User: The target is a CUB domain-containing protein from Ovalentaria.

Target sequence: LWLSINCNVVLTEAQGDFTSPCYPQKYPNSHTCKWTMQAPTGFIIQLSFLDFELEEAQDCMYDRVVVNTGSTESKFCGLTARGLTLNSTRNVMEVSFISDFSIQKKGFTVSFQHDLKQAVGMLL

Starting nanobody, numbered sequentially along the chain: QVQLQESGGGLVQAGGSLRLSCAASGSISSIYVTTWYRQAPGKQREWVATMQSSGRPYYASSVEGRFTLSRDNAKNTVYLQMNSLKPEDTAVYYCNLLNNRRDYWGQGTQVTVSS

Backbone model:
Amino acid sequence: LWLSINCNVVLTEAQGDFTSPCYPQKYPNSHTCKWTMQAPTGFIIQLSFLDFELEEAQDCMYDRVVVNTGSTESKFCGLTARGLTLNSTRNVMEVSFISDFSIQKKGFTVSFQHDLKQAVGMLL
Amino acid sequence: QVQLQESGGGLVQAGGSLRLSCAASGSISSIYVTTWYRQAPGKQREWVATMQSSGRPYYASSVEGRFTLSRDNAKNTVYLQMNSLKPEDTAVYYCNLLNNRRDYWGQGTQVTVSS
């Protein structure tokens, strides 16, 4: 039926990808996955949602993806994250996917990479 | 603007092979996801295989072990090598390319597998 994907993992490679379970087929109900991207000190993580479709709801109270950049925690559902790029503030970024008991959509696919953290100020 | 051209379909005997191509032209980044679907007459479109932006392939269980995805990044082309073809593989095969928030679809290429 569906190929399983890694779920609840720490990802340390300099670039990579992951998907919701079963992408591009409908994701399973009552599922929770967490991806923690960890880069070396001095790097940040740039993450792009190449595709994204979850159940739409007010305040994303049902199915949702939550992204923690280190400074902000943002919640997405419907089509709102499609094509979005986010940067972490430090060397860690977390993405969580939570699906409720009903209504399944295509899910999402993500590309990520490490980028060098920009120097603060103009020190030479 | 991206244009897709599928090619490589045709008539083949059961047990034979075909290689489909999905070639993208126009302004396209190196980061894209390519998905093959197929649709037989009177049936719903079904997922066949997806190549992630990293180059990692996924396959439907009905084709795993027989079909292989590959990609030539210099040509912006994804290939679907179809081996050990069965009459059940007869369908129009469509390529979808997802790049920069947009889906692009080809017109489809007919694959017919005779017994």

Reply: All structures and effects here are predicted, and none rests on a binding measurement.

User: The first step changes the binder's Y to R at position 59 and R to T at position 101. What happens?

Reply: The pair is predicted to be damaging. Y59 has no stable contact, but R101 lies against target R82 and G83, so losing that packing may contribute. The variant cannot be placed reliably, and the starting design remains the baseline.

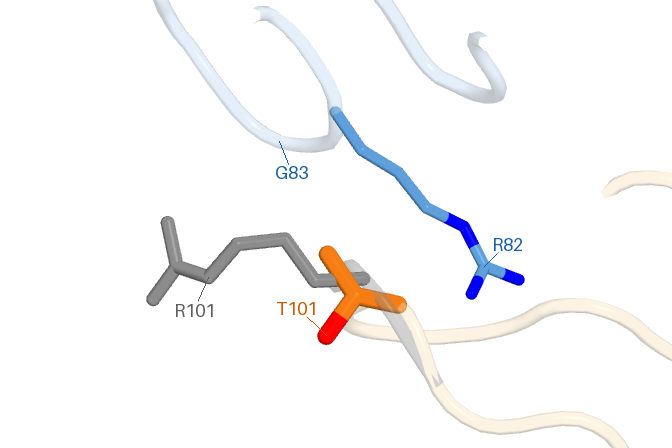
R to T at position 101 near target R82 and G83, with the old side chain gray, the new one orange and target residues blue. Each close-up shows one of several predicted models, with close polar atoms joined by dashes; only those that persist from model to model count as bonds in the text.

User: What about S to N at position 54 and L to Y at position 98?

Reply: These are also predicted to be damaging, with no dependable pose. Binder S54 hydrogen-bonds to target D17, and L98 touches target L50 and D51. Larger side chains may fit poorly there.

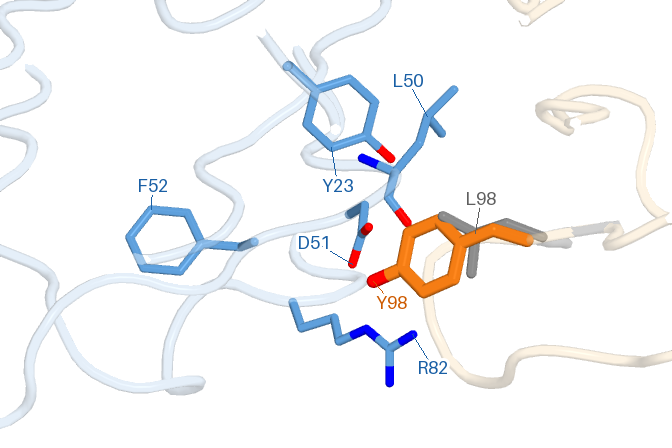
L to Y at position 98, overlaid on the earlier pose beside target L50, D51 and R82.

User: And Q to N at position 52 with Y to F at position 59?

Reply: The predicted effect is damaging, and the placement uncertain. Binder Q52 touches target D17 and hydrogen-bonds to target T109, which the shorter asparagine might not reach.

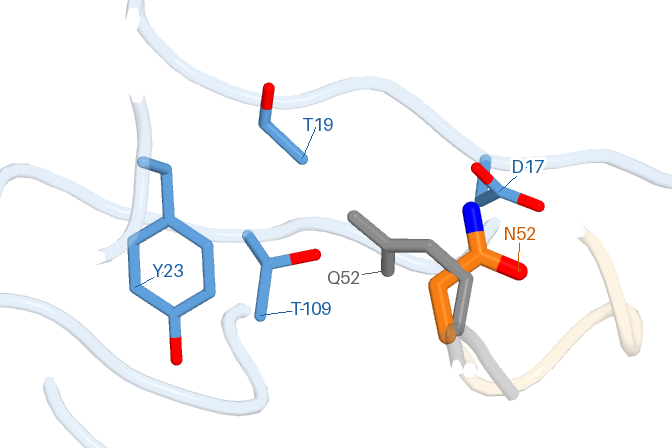
Q to N at position 52, overlaid on the earlier pose near target D17 and T109.

User: Take Q to S at position 52, S to H at position 54 and L to N at position 98.

Reply: Together they are predicted to be damaging. They alter the partners of target T109, D17, L50 and D51 at once, and without a trustworthy pose the cause stays open.

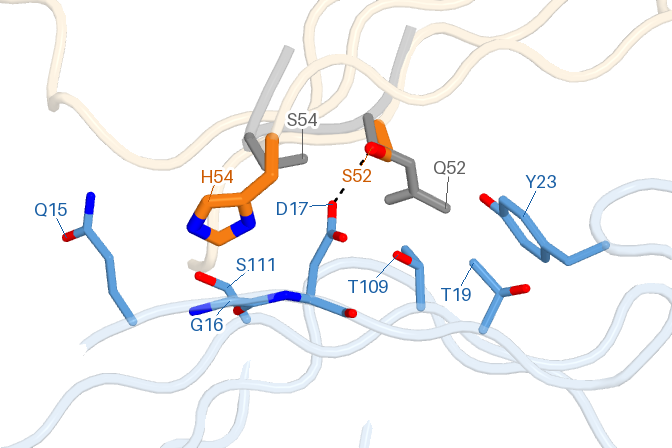
S to H at position 54 and Q to S at position 52, near target D17 and T109.

User: How about Q to L at position 52 with S to N at position 54?

Reply: This step is predicted to be damaging. Leucine cannot supply glutamine's hydrogen bond to target T109, a possible cost, though the new contacts are unresolved.

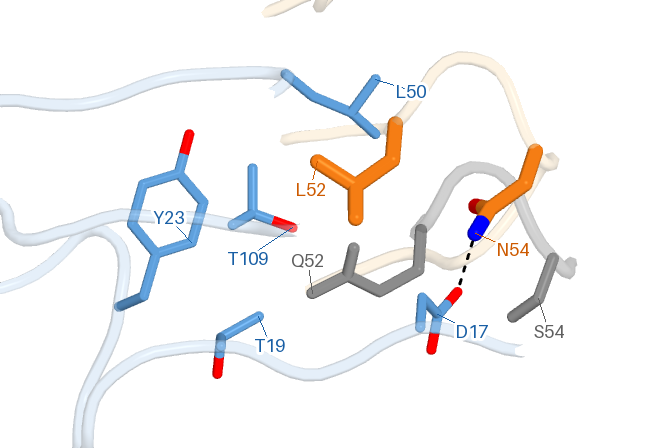
Q to L at position 52 and S to N at position 54, beside target D17 and T109.

User: What follows from Y to S at position 58 and Y to F at position 59?

Reply: The pair is predicted to be advantageous and becomes the baseline. The contacts don't explain why: binder Y58 only grazes target D17, neither new residue makes a lasting contact, and R101 leaves target G83.

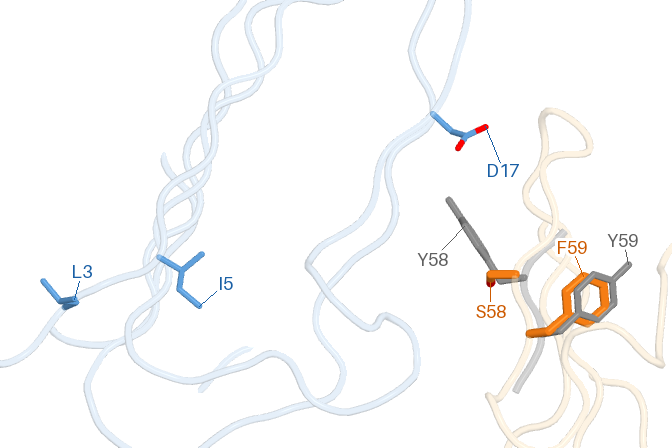
Y to S at position 58 and Y to F at position 59, with target L3, I5 and D17.

User: Now S to W at position 58 and R to G at position 101?

Reply: These are predicted to be highly advantageous, and both carry forward. Where serine had no stable partner, W58 rests against target T19 and Y23 and hydrogen-bonds to the Y23 backbone. Its broad ring and indole NH plausibly suit this patch, though the substitutions are not separated.

Binder G101 brushes target R82, replacing an arginine that is by now disengaged. Elsewhere, V33 gains packing with target L50, and Q52 a hydrogen bond to the target's V110 backbone.

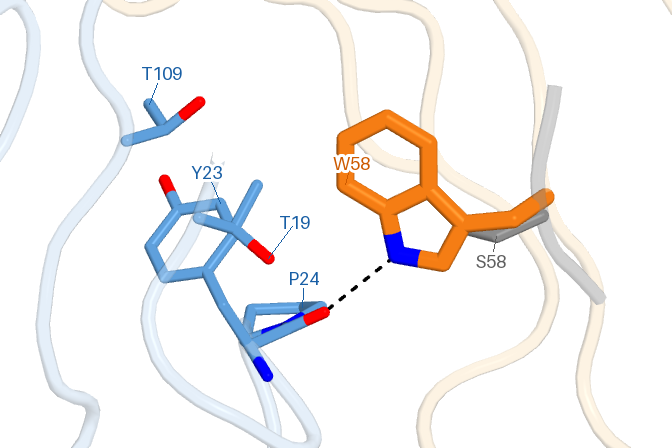
S to W at position 58, with target T19, Y23 and P24.

User: Consider I to N at position 31, P to T at position 57 and N to D at position 99.

Reply: The combination is predicted to be advantageous and joins the baseline. Binder N31 touches target L50 as isoleucine did, while positions 57 and 99 still lack stable contacts. The benefit may be indirect: Q52 trades packing on target D17 for target L50 and T109, and W58 reaches target P24.

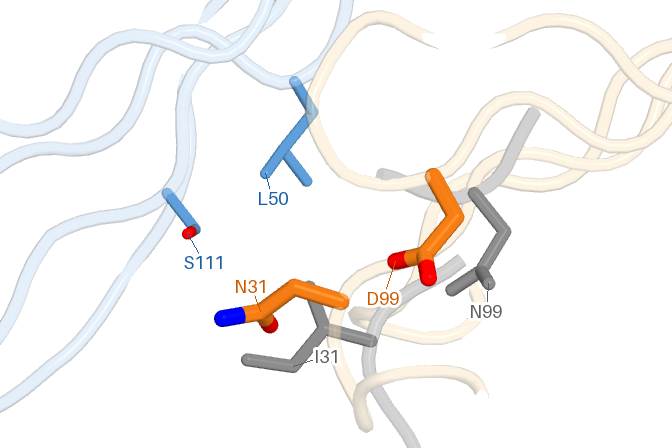
I to N at position 31 and N to D at position 99, with target L50 and S111.

User: What of R to T at position 56 and D to H at position 103?

Reply: They are predicted to be severely damaging, leaving no reliable pose. Binder R56 forms a salt bridge with target D17, as D103 does with target R82. Removing those complementary charges probably explains the drop.

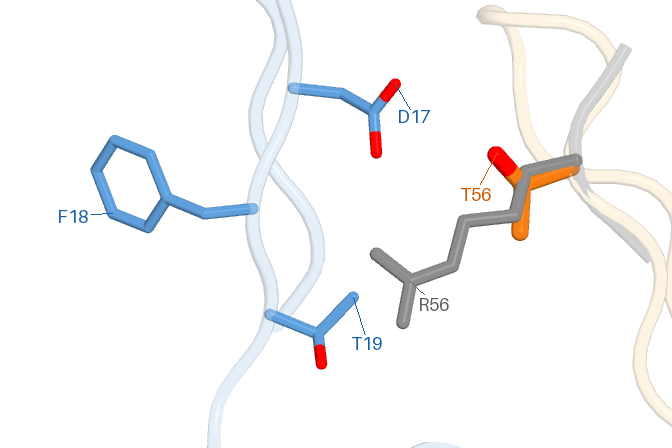
R to T at position 56, overlaid on the earlier pose by target D17, F18 and T19.

User: And S to L at position 53 with G to E at position 101?

Reply: A strongly damaging effect is predicted. Binder S53 skims target L50, and G101 skims target R82 and G83. The variant sits differently, with E101 against target T80 and L53 lacking a steady partner, perhaps because the original pose cannot accommodate the pair.

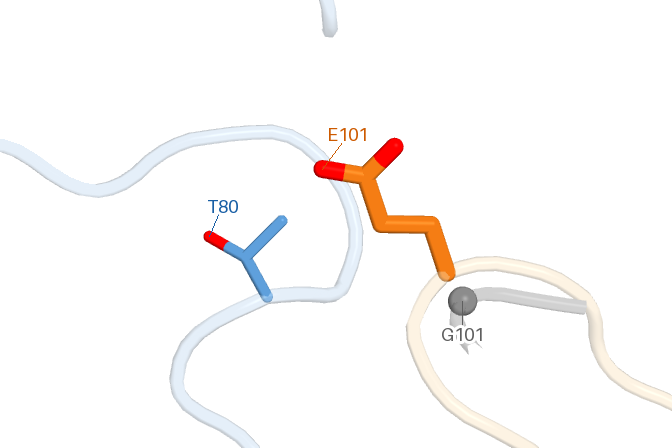
G to E at position 101 near target T80, with the old binder overlaid on the new pose.

User: How do S to Q at position 54 and R to P at position 56 fare?

Reply: They are predicted to be damaging. Target D17 loses its hydrogen bond and salt bridge, with only packing from P56 in exchange, probably a poor trade for a carboxylate. Binder Q54 touches target S111, and Q52 loses packing with target T109.

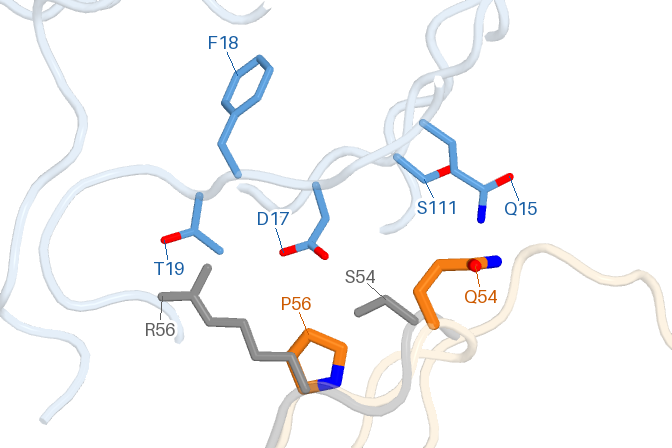
S to Q at position 54 and R to P at position 56, near target D17 and S111.

User: What about S to E at position 54 and R to I at position 56?

Reply: This pair is predicted to be very damaging. Binder I56 touches target D17 without balancing its charge, and E54, which finds no stable partner, may repel it. N31 also loses target L50, and Q52 its bond to the target's V110 backbone.

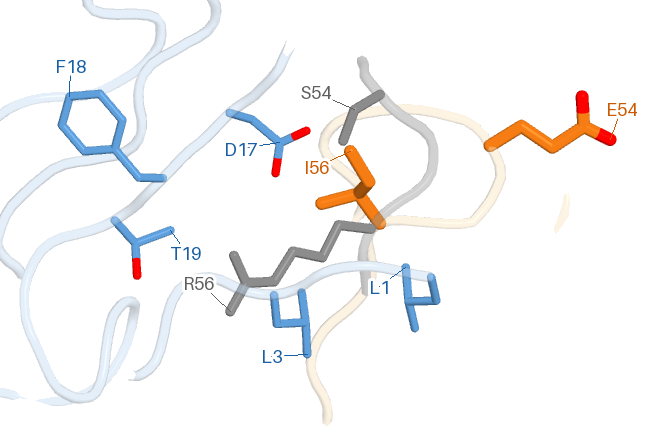
R to I at position 56 and S to E at position 54, around target D17.

User: Take Q to I at position 52 with S to P at position 53.

Reply: The pair is predicted to be tolerated, with no clear change, so the baseline stays. Binder I52 lies against target D17 and T109 without glutamine's hydrogen bonds, and N31 loses target L50. New packing may compensate: P53 meets target L50, and binder T50 meets target P24.

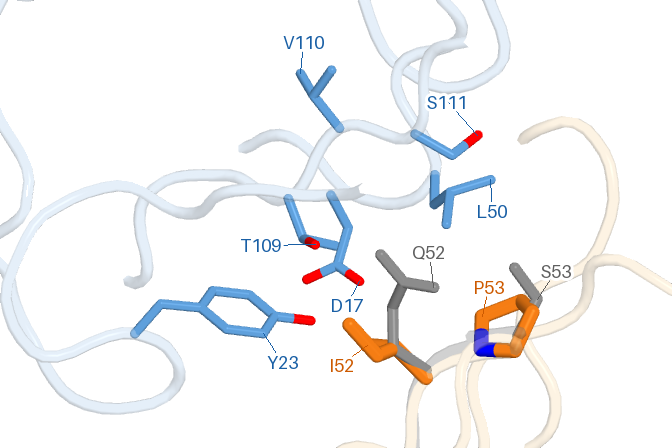
Q to I at position 52 and S to P at position 53, with target D17, L50 and T109.

User: And V to F at position 33 with G to Y at position 101?

Reply: These are predicted to be highly damaging. Binder F33 keeps valine's contact with target L50 and adds target Y23 and D51, while Y101 lies on target L50 and G83. However, Q52 loses its hydrogen bond to target T109 and its packing there and on target L50. The rings may crowd out more useful interactions.

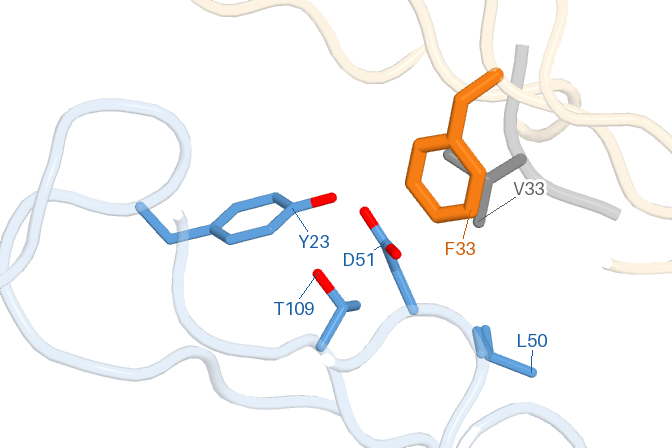
V to F at position 33, beside target Y23, L50 and D51.

User: What happens with S to F at position 53 and L to Y at position 98?

Reply: The step is predicted to be severely damaging. Binder S53 lightly touches target L50, and L98 now sits against target D51 and R82. Aromatic rings may be too bulky here, though no credible pose emerges to show it.

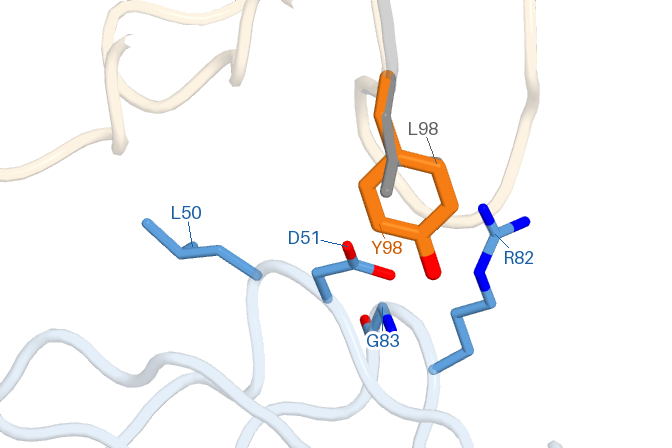
L to Y at position 98, overlaid on the earlier pose near target D51 and R82.

User: Consider N to D at position 31, Q to L at position 52 and S to D at position 53.

Reply: The predicted result is very damaging. Binder L52 still touches target T109 but loses glutamine's hydrogen bonds and its packing on target L50. D31 contacts that leucine and D53 grazes it, much like their predecessors, but charges probably suit this nonpolar neighbour poorly.

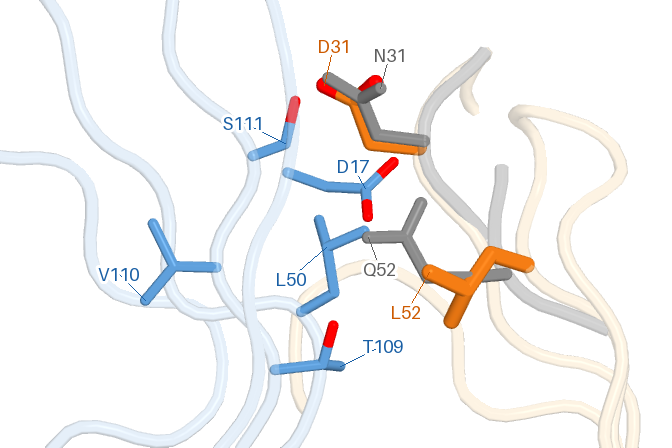
Q to L at position 52 and N to D at position 31, near target L50, T109 and V110.

User: How about Q to M at position 52, R to V at position 56 and L to K at position 98?

Reply: They are predicted to be strongly damaging, with the placement unresolved. The substitutions remove Q52's hydrogen-bonding amide and R56's charge opposite target D17, while K98 might repel target R82.

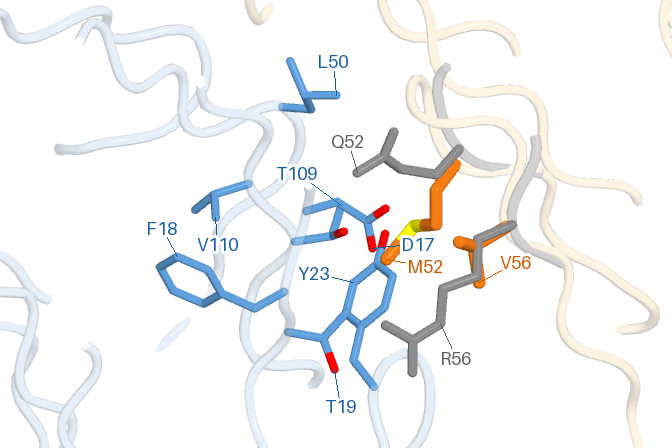
Q to M at position 52 and R to V at position 56, overlaid on the earlier pose near target D17 and T109.

User: And T to L at position 50 with Q to I at position 52?

Reply: This is predicted to be damaging. The binder's new leucine rests on target Y23 and P24, which threonine only brushed, and N31 gains a hydrogen bond to target S48. I52 touches target D17 and L50, but losing glutamine's bonds to target T109 and V110 may outweigh these gains.

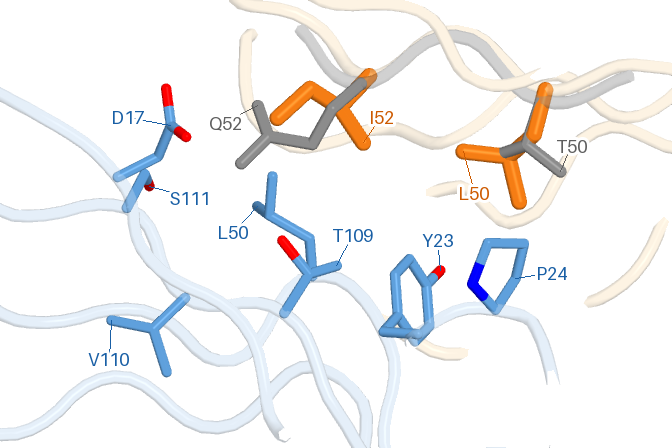
Q to I at position 52 and T to L at position 50, with target Y23, P24 and T109.

User: Which design is best overall, and what does this target want?

Reply: The baseline from the eighth step is best: QVQLQESGGGLVQAGGSLRLSCAASGSISSNYVTTWYRQAPGKQREWVATMQSSGRTWFASSVEGRFTLSRDNAKNTVYLQMNSLKPEDTAVYYCNLLDNGRDYWGQGTQVTVSS

It carries N31, T57, W58, F59, D99 and G101, and is predicted to be far better than the start, with a confidently modelled interface.

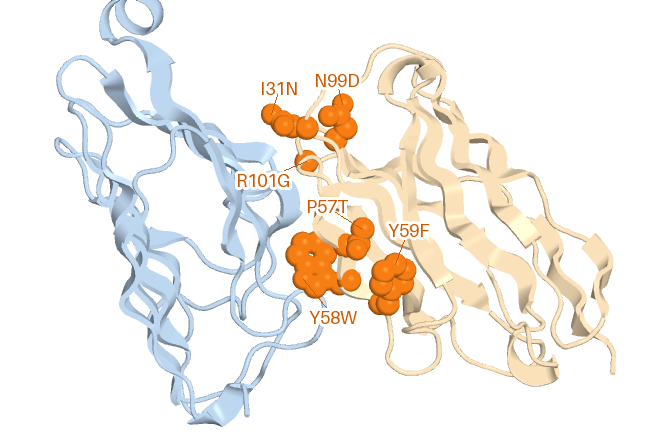
The final complex, with the target pale blue, the binder pale orange and side chains that differ from the start as orange spheres.

The predictions favor tryptophan at binder position 58, covering target T19, Y23 and P24, alongside W47 on target P24 and Q25. They favor complementary polar partners: S54 and positive R56 for target D17, negative D103 for target R82, and Q52's amide for target T109 and the V110 backbone. Modestly sized side chains complete the interface, with N31 and V33 on target L50, and L98 on target D51 and R82.

Every step combines substitutions, so these individual preferences are inferences. The predictions argue against removing the salt bridges, putting acids near target D17 or L50, and adding aromatic bulk at binder positions 33, 53, 98 or 101. They also favor keeping Q52, whose replacement is tolerated here only as isoleucine paired with P53.